Side-chain swaps in a nanobody against a DUF3247 domain-containing protein

The target, a DUF3247 domain-containing protein from Xanthomonadaceae (possibly one domain of it): MQGSHQETRMSQQPPTLVTSRDAVAKIEHWITLLDDEAIVRVTRDSDVVEGVVAVRPTIEAFRNDAGEEGHNALLRLDAVEPRQTPQYVWLSDVRDIERLGTD

The starting nanobody: EVQLVESGGGTVQPGGSLRLSCEVSGTSLSDTAMGWDRQAPGKQRELVATILLNGELLYADSVKGRFAISRDKDKNTVYLEMNNLKPEDTAVYYCDVWEIDPERNTLTDSWGQGTQVTVSS

Predicted starting complex, target first:
């Protein structure tokens, strides 16, 4: 119960509260590439992940413990192979997105 | 090629109201993200309000409940209604649009000249 739900939701806390115009625009740009069921390669500073867009992400508001508000968007990538777990990517971490196809 | 013409700034007393306008040409507002930034002396430029591509509205915490962003598609114009103005709202306010082209994987940013808003007692 708690463990599995918390692990599924551990990627719900954003690494960054986005508050600048440039960062919001970049996240919106990424979202335009992330149609439902698109197959994408997502490049971050430390890795590259590939998968199928589960649902087009949306920008949401988040607050930290100090009550400061910012924004981010969470991308869920389903595995191409059915037995692998989905991956979660915060769009503030993304350097590039490449569309590989649609399924 | 995108041009933005801002207007509506001025000087008001605390508690006053202003309505900023930004007339946009050279692009369609239905295909762009748009918003208002501001920059006070000695401070970094900050986001004030944004109309996201999906139509949802995003505001800085400091202006929630006092400011309202809107657009008029027929006039290709973006507005910022500012109510209950405070001295800390004093800044140059900039209208901006960004054009997003997912097929070319490009993001193009355009800015207005800015309009001064001064709130003084």
């Amino acid at each position: 119960m708690q463990g599995s739900h918390q692990e599924t939701r551990m990627s719900q806390q954003p690494p960054t509260l986005v508050t600048s115009r440039d960062a919001v625009a970049k996240i919106e740009h990424w979202i335009t590439l992330l149609d439902d069921e698109a197959i994408v390669r997502v490049t971050r500073d430390s890795d590259v992940v590939e998968g199928v867009v589960a649902v087009r992400p949306t920008i949401e508001a988040f607050r930290n413990d100090a009550g400061e508000e910012g924004h981010n968007a969470l991308l869920r990538l389903d595995a191409v192979e059915p037995r692998q777990t989905p991956q979660y990517v915060w769009l503030s971490d993304v350097r590039d997105i490449e569309r590989l196809g649609t399924d | 090629e995108v041009q933005l013409v801002e207007s509506g700034g001025g000087t008001v007393q605390p508690g006053g109201s202003l309505r900023l306008s930004c007339e946009v040409s050279g692009t369609s507002l239905s295909d762009t993200a748009m918003g208002w930034d501001r920059q006070a002396p000695g401070k970094q430029r900050e986001l004030v309000a944004t109309i996201l591509l999906n139509g949802e509205l995003l505001y800085a915490d400091s202006v929630k409940g006092r400011f309202a962003i809107s657009r008029d598609k027929d006039k290709n114009t973006v507005y910022l209604e500012m109510n209950n103005l405070k001295p800390e709202d004093t800044a140059v306010y900039y209208c901006d649009v960004w054009e997003i082209d997912p097929e070319r994987n490009t993001l193009t940013d355009s800015w207005g000249q800015g309009t001064q808003v001064t709130v003084s007692s």

The site lay mainly on a helical stretch of the target from Arg21 to Leu33, with contributions from Ser20, Ile59 and the strand residues Arg63, Glu69 and His71. The nanobody's CDR3 loop lay along the helix, CDR2 reached Glu28, Ile59 and His71, and the framework met Ser20, Arg21, Arg63 and Glu69. Numbering runs sequentially along each chain and follows no antibody scheme.

All structures and binding effects here were computed, and only experiments could confirm them. Each candidate carried swaps in the nanobody and was compared with the parent, the best design up to that point.

1. The first candidate changed threonine 106 to proline in CDR3, where the threonine only grazed the target's His29. The predicted loss was large, and no reliable complex emerged. Proline restricts the backbone and lacks an amide hydrogen, so it may have distorted the loop between the binder's Asn105 and Leu107, both of which contacted the target.

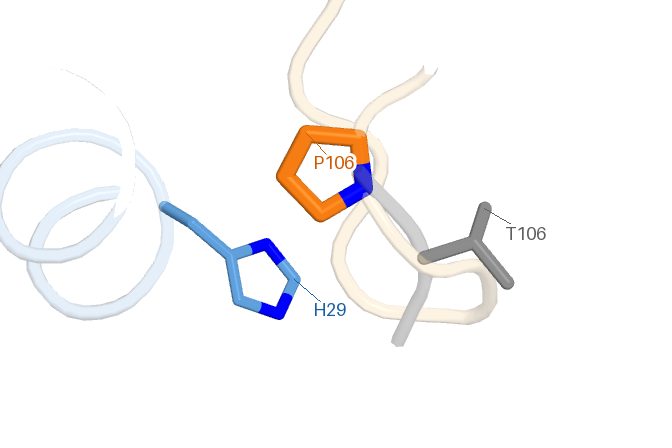
Threonine 106 to proline, overlaid on the parent's pose near His29, with the old side chain gray, the new one orange and target residues blue. Here and below, any dashes link polar atoms that lie close in one sampled model; some don't hold up in repeat predictions, and the text doesn't count them.

2. In CDR2, a swap of leucine 58 to serine replaced a side chain resting against the target's His71. The candidate ranked far lower and could not be placed with confidence. Serine is short and polar, and probably could not cover the histidine ring as leucine had.

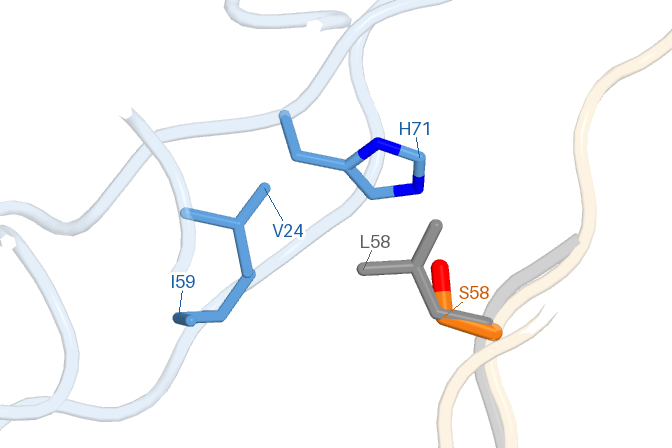
Leucine 58 to serine, overlaid on the parent's pose beside the target's Val24, Ile59 and His71.

3. Threonine 106 to valine returned to the position at the fringe of the target's His29. Predicted affinity decreased. Valine brushed His29 just as lightly, so the contacts did not explain the result. The swap keeps threonine's branched shape but exchanges a hydroxyl for a methyl group.

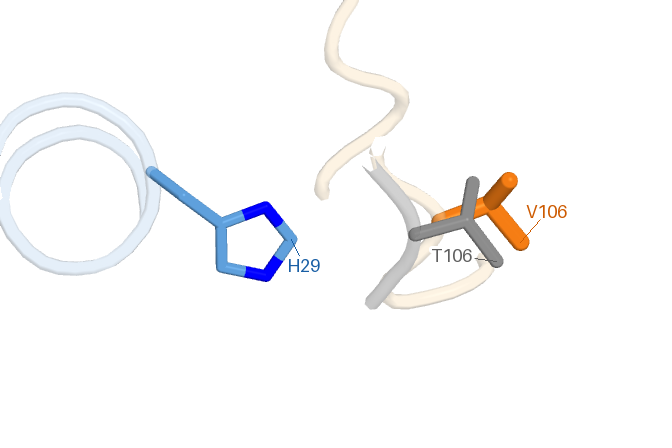
Threonine 106 to valine, near the target's His29.

4. Isoleucine 100 to phenylalanine altered a CDR3 residue lying against the target's Glu28, His29 and Thr32. The modelled interaction got stronger, and this candidate became the parent. The ring kept those contacts and also reached Ala25, although the binder's Leu53 no longer packed against Glu28. A broad, flat side chain probably covered this face of the helix more fully.

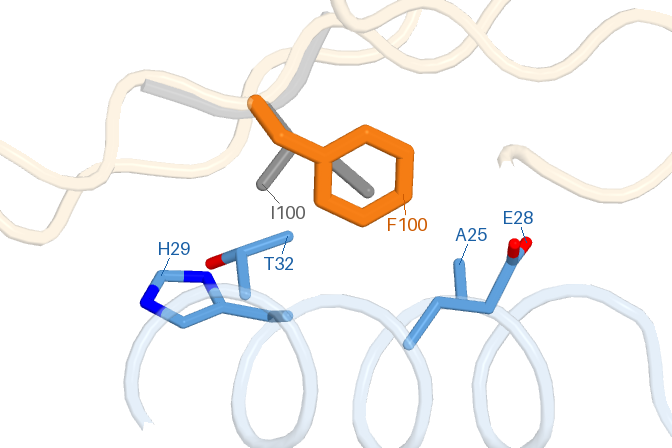
Isoleucine 100 to phenylalanine, with the target's Ala25, Glu28, His29 and Thr32.

5. Phenylalanine 100 to tyrosine added a hydroxyl to the ring that spanned the target's Ala25, Glu28, His29 and Thr32. The result was a large predicted loss, with no dependable binding arrangement. The hydroxyl may have found too little room, or been buried without a hydrogen-bond partner.

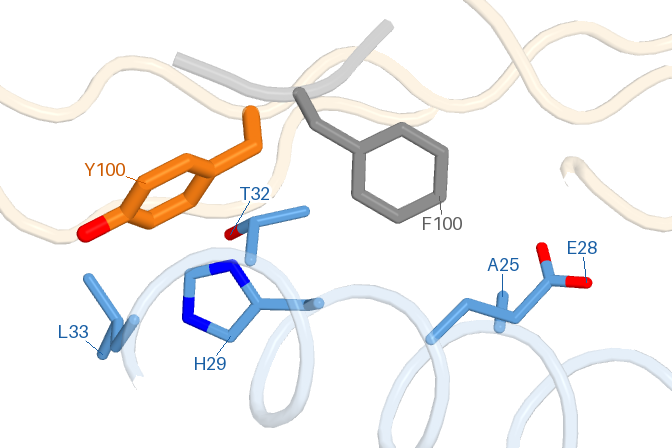
Phenylalanine 100 to tyrosine, with the target's Ala25, Glu28, His29, Thr32 and Leu33.

6. Aspartate 96 to glutamate lengthened the CDR3 side chain that formed a salt bridge with the target's Arg21. This candidate was expected to be a much weaker binder, and its placement was uncertain. Since the charge was unchanged, the extra methylene probably put the carboxylate in the wrong spot or crowded its neighbours.

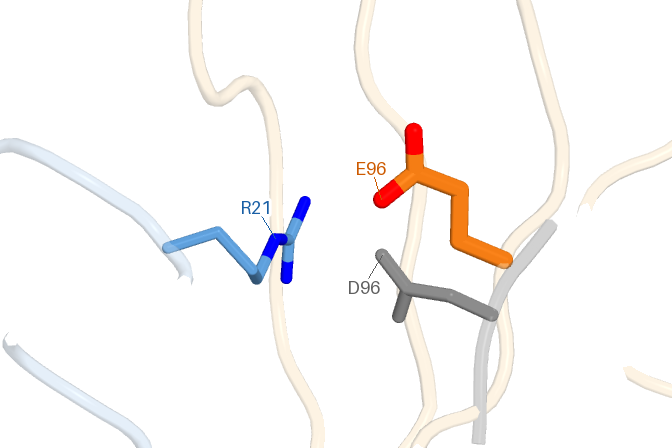
Aspartate 96 to glutamate, beside the target's Arg21.

7. Phenylalanine 100 to tryptophan set a double ring where the single one had met the target's Ala25, Glu28, His29 and Thr32. Predicted affinity fell sharply, and no trustworthy pose was found. Together with the tyrosine result, this suggested a space that accepted phenylalanine but nothing larger or more polar.

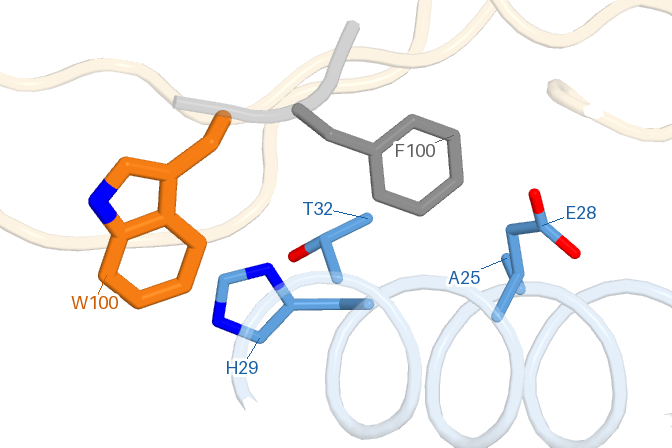
Phenylalanine 100 to tryptophan, with the target's Ala25, Glu28, His29 and Thr32.

8. Aspartate 96 to glycine removed the binder's side chain from its salt bridge with the target's Arg21. The candidate ranked lower. Glycine made no lasting contact, and the nanobody settled differently, with its Asp37 and Leu47 leaving Arg21 and its Thr50 losing a hydrogen bond to it. New packing against the target's Lys26, Glu28 and His29 did not compensate. The aspartate seemed to hold the arginine where other binder residues could use it.

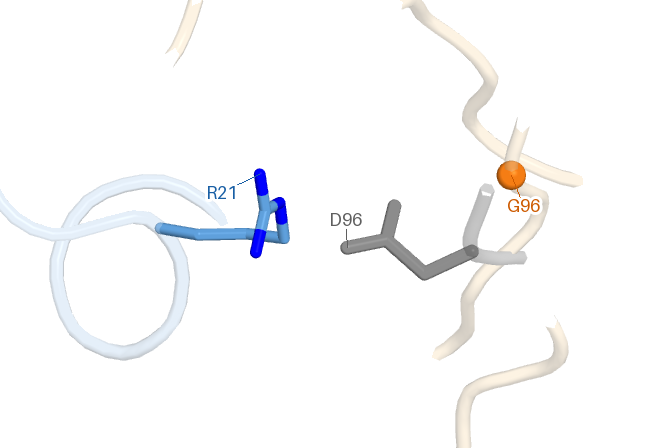
Aspartate 96 to glycine, beside the target's Arg21.

9. This candidate combined threonine 50 to isoleucine with proline 102 to leucine. The CDR2 threonine had touched and hydrogen-bonded to the target's Arg21, while the CDR3 proline rested on Thr32. The modelled interaction got much weaker, leaving no credible complex. Crowding near the arginine or a loosened CDR3 could have been responsible, but the effects could not be separated.

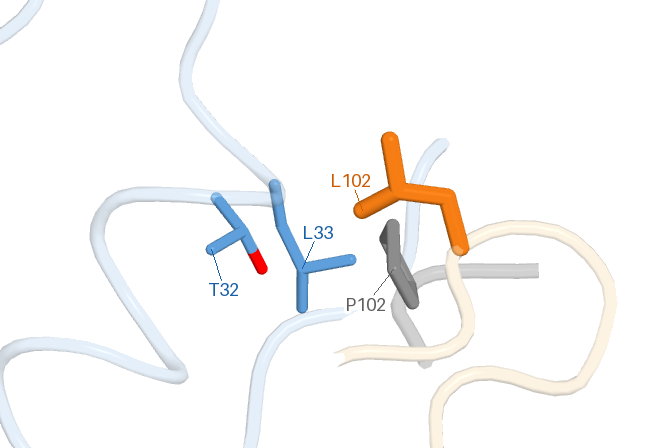
Proline 102 to leucine, with the target's Thr32 and Leu33.

10. Leucine 52 to lysine and leucine 58 to glutamine were made together in CDR2. The former leucine had lain against the target's Glu28 and Ile59, the latter against His71. A large predicted loss followed, and the nanobody had no well-defined position. Lysine might in principle pair with Glu28, but this patch appeared to prefer nonpolar cover. Neither swap could be blamed individually.

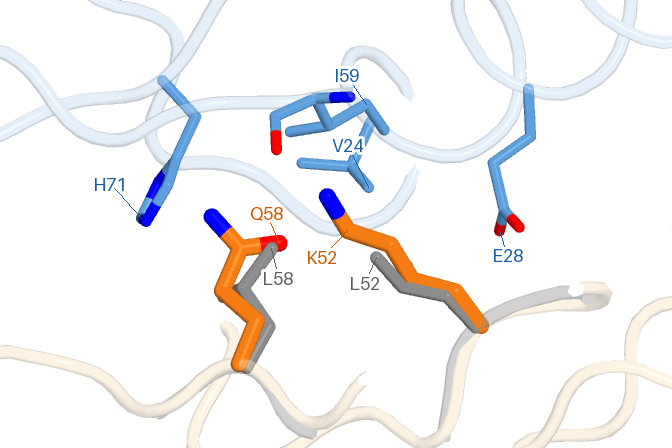
Leucine 52 to lysine and leucine 58 to glutamine, overlaid on the parent's pose with the target's Val24, Glu28, Ile59 and His71.

11. In CDR1, alanine 33 to arginine replaced a small residue in marginal contact with the target's Arg21 and Glu28. The candidate ranked far lower, with no convincing fit. Arginine was probably too long for the gap, and it would also have brought a positive charge close to Arg21.

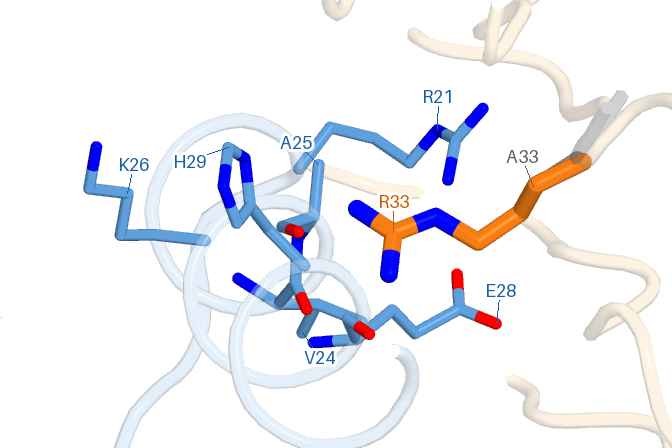
Alanine 33 to arginine, overlaid on the parent's pose with the target's Arg21, Val24, Ala25, Lys26, Glu28 and His29.

12. Tryptophan 98 to tyrosine changed a CDR3 ring that lay against the target's Asp22 and Ala25. Predicted affinity increased, and the tyrosine was carried forward. It retained both contacts and also packed against Arg21. The narrower ring may have fitted better alongside the arginine.

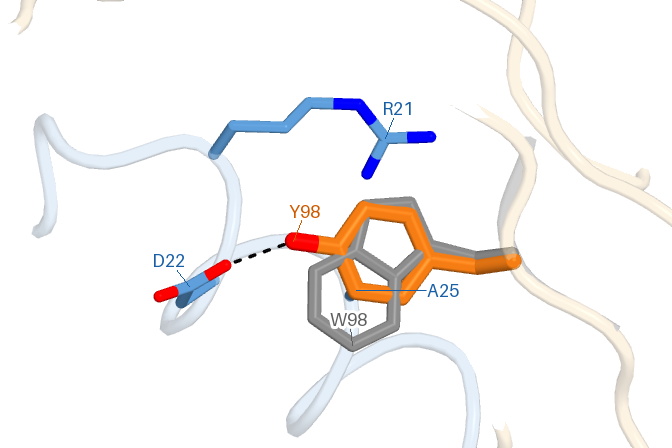
Tryptophan 98 to tyrosine, with the target's Arg21, Asp22 and Ala25.

13. Aspartate 31 to isoleucine concerned a CDR1 residue with no persistent contact with the target. The predicted loss was large, and no reliable pose remained. Interface contacts offered no explanation, though an effect on the shape of CDR1 was possible.

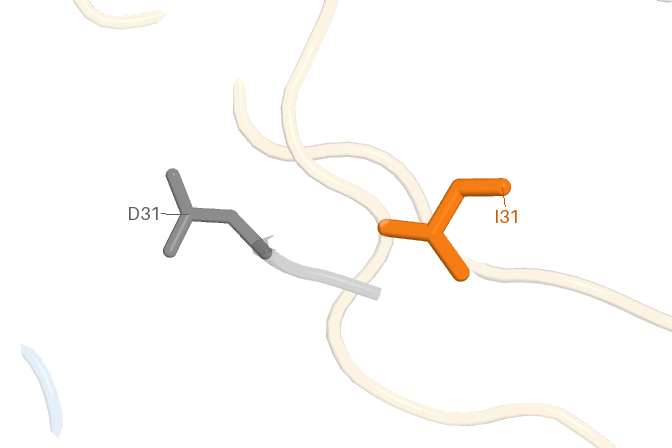
Aspartate 31 to isoleucine, overlaid on the parent's pose, with no target residue near enough to be drawn.

14. Alanine 33 to serine added a hydroxyl to the residue that just reached the target's Arg21 and Glu28. This candidate was expected to be a stronger binder and became the parent. The serine side chain hydrogen-bonded to both residues, and a backbone hydrogen bond to Arg21 also appeared. A hydroxyl can both donate and accept, and it was apparently small enough to do so where arginine had not fitted.

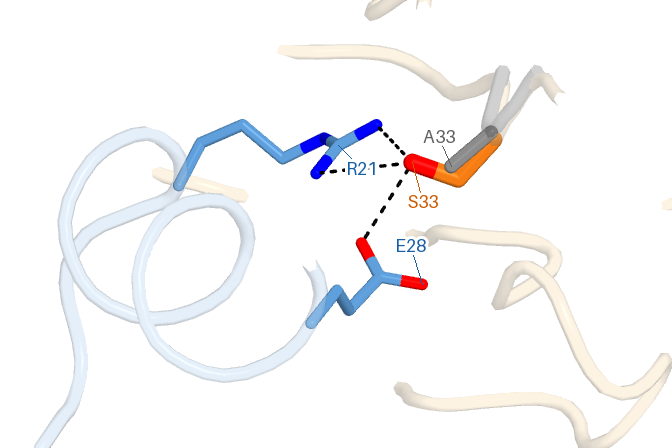
Alanine 33 to serine, with the target's Arg21 and Glu28.

15. Threonine 50 to valine took the hydroxyl from a residue that, in this parent, packed against the target's Arg21. The modelled interaction got weaker. Valine kept that contact, but others changed: the binder's Leu47 and Leu53 gained packing against Val24 and Glu28 respectively, its Leu58 left Val24, and its Asn105 lost a hydrogen bond to the backbone of the target's Ile97. These scattered changes pointed to no single cause.

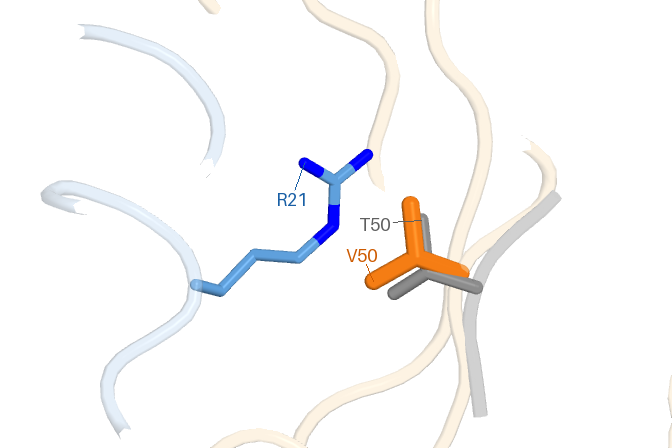
Threonine 50 to valine, beside the target's Arg21.

16. Threonine 106 to leucine put a larger nonpolar residue at the CDR3 position skimming the target's His29. The candidate ranked about level with the parent, which was retained. Leucine also made only glancing contact. With valine and proline both predicted losses, this position seemed to matter more through loop shape than through contact with the target.

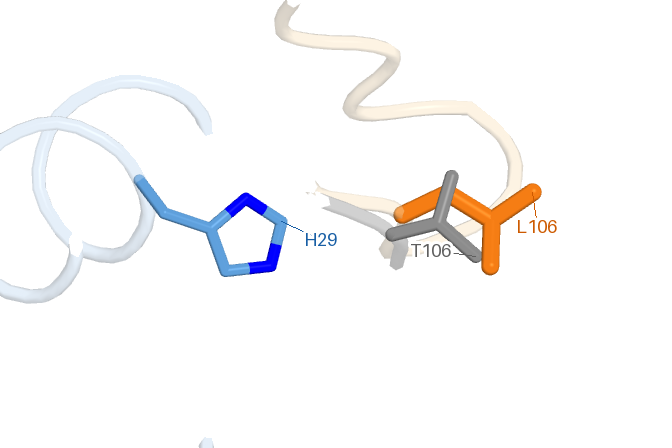
Threonine 106 to leucine, near the target's His29.

17. Methionine 34 to glutamine in CDR1 was paired with threonine 50 to valine. The methionine had been at the edge of the target's Arg21, and the threonine lay against it. The pair gave a predicted gain, and both swaps were kept. The new residues met Arg21 much as the old ones had, while the binder's Tyr98 lost its packing against Asp22, so the contacts did not explain the gain. Valine alone had ranked lower in the same parent, which suggested that glutamine mattered, but whether it would help without valine was untested.

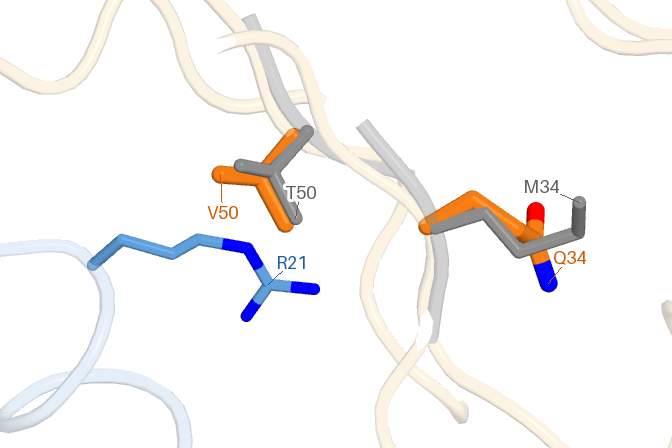
Methionine 34 to glutamine and threonine 50 to valine, with the target's Arg21.

18. Asparagine 105 to methionine replaced a CDR3 amide that hydrogen-bonded to the target's His29 and to the backbone of its Ile97. Predicted affinity decreased. Methionine lost those bonds and leaned on the target's Leu33 instead, a nonpolar contact that was apparently worth less.

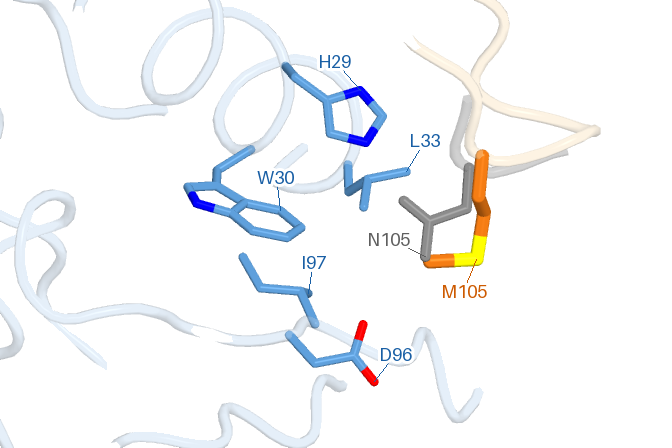
Asparagine 105 to methionine, with the target's His29, Trp30, Leu33, Asp96 and Ile97.

19. Leucine 53 to glutamine altered a CDR2 residue whose backbone hydrogen-bonded to the target's Glu28. The candidate ranked far lower. The backbone bond survived, but the nanobody moved on the target, and its Leu58 lost contact with Val24. The leucine side chain may have helped to seat CDR2, although the contacts accounted poorly for so large a predicted loss.

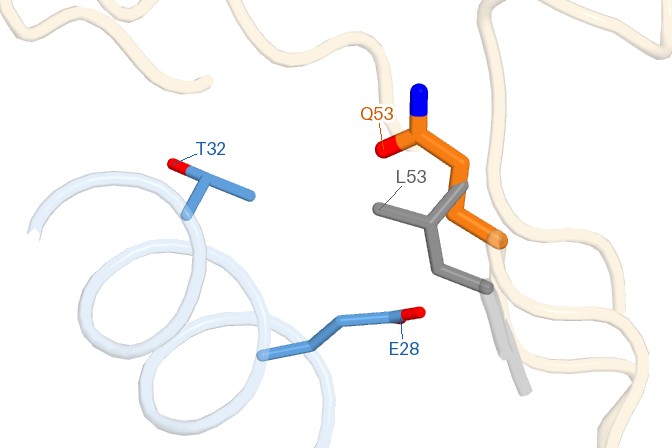
Leucine 53 to glutamine, with the target's Glu28 and Thr32.

The best design overall was candidate 17, which differed from the start by Ser33, Gln34, Val50, Tyr98 and Phe100. It ranked far higher than the starting nanobody, and its interface was predicted with confidence.

Its sequence: EVQLVESGGGTVQPGGSLRLSCEVSGTSLSDTSQGWDRQAPGKQRELVAVILLNGELLYADSVKGRFAISRDKDKNTVYLEMNNLKPEDTAVYYCDVYEFDPERNTLTDSWGQGTQVTVSS

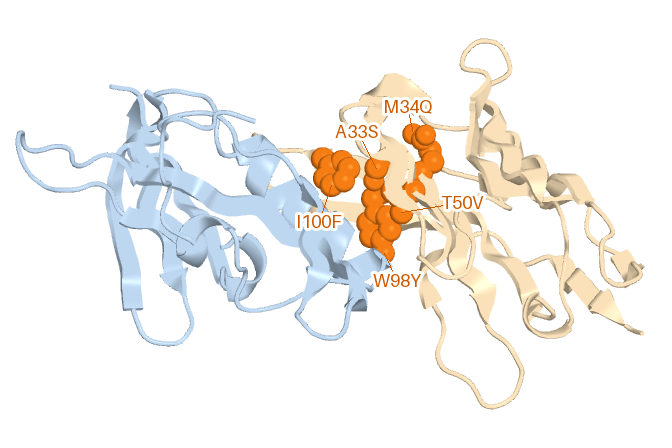
The final complex, with the target pale blue, the nanobody pale orange and the side chains that differ from the start shown as orange spheres.

The predictions favored a binder built around the target's Arg21. That arginine was best served by aspartate at binder position 96, serine at 33 linking it to Glu28, and tyrosine at 98, which in the final model also hydrogen-bonded to the target's Asp22. The binder's Asp37, Leu47 and Val50 completed the enclosure, with valine favored only alongside Gln34.

Further along the helix, the target's Glu28, His29 and Thr32 preferred phenylalanine at binder position 100, while His29 and the Ile97 backbone suited an asparagine at 105. The predictions also favored keeping the CDR2 leucines: Leu52 and Leu58 covered the target's Val24, Ile59 and His71 between them, and Leu53 sat by Glu28. The framework's Asp61 and Lys64 formed salt bridges with the target's Arg63 and Glu69, but were never varied.

The swaps to avoid, on these predictions, were a longer or absent side chain at binder position 96, tyrosine or tryptophan at 100, a long cation at 33, methionine at 105 and polar replacements for the CDR2 leucines. Proline or valine at 106 and isoleucine at 31 were also disfavored, even though those positions had little or no contact with the target.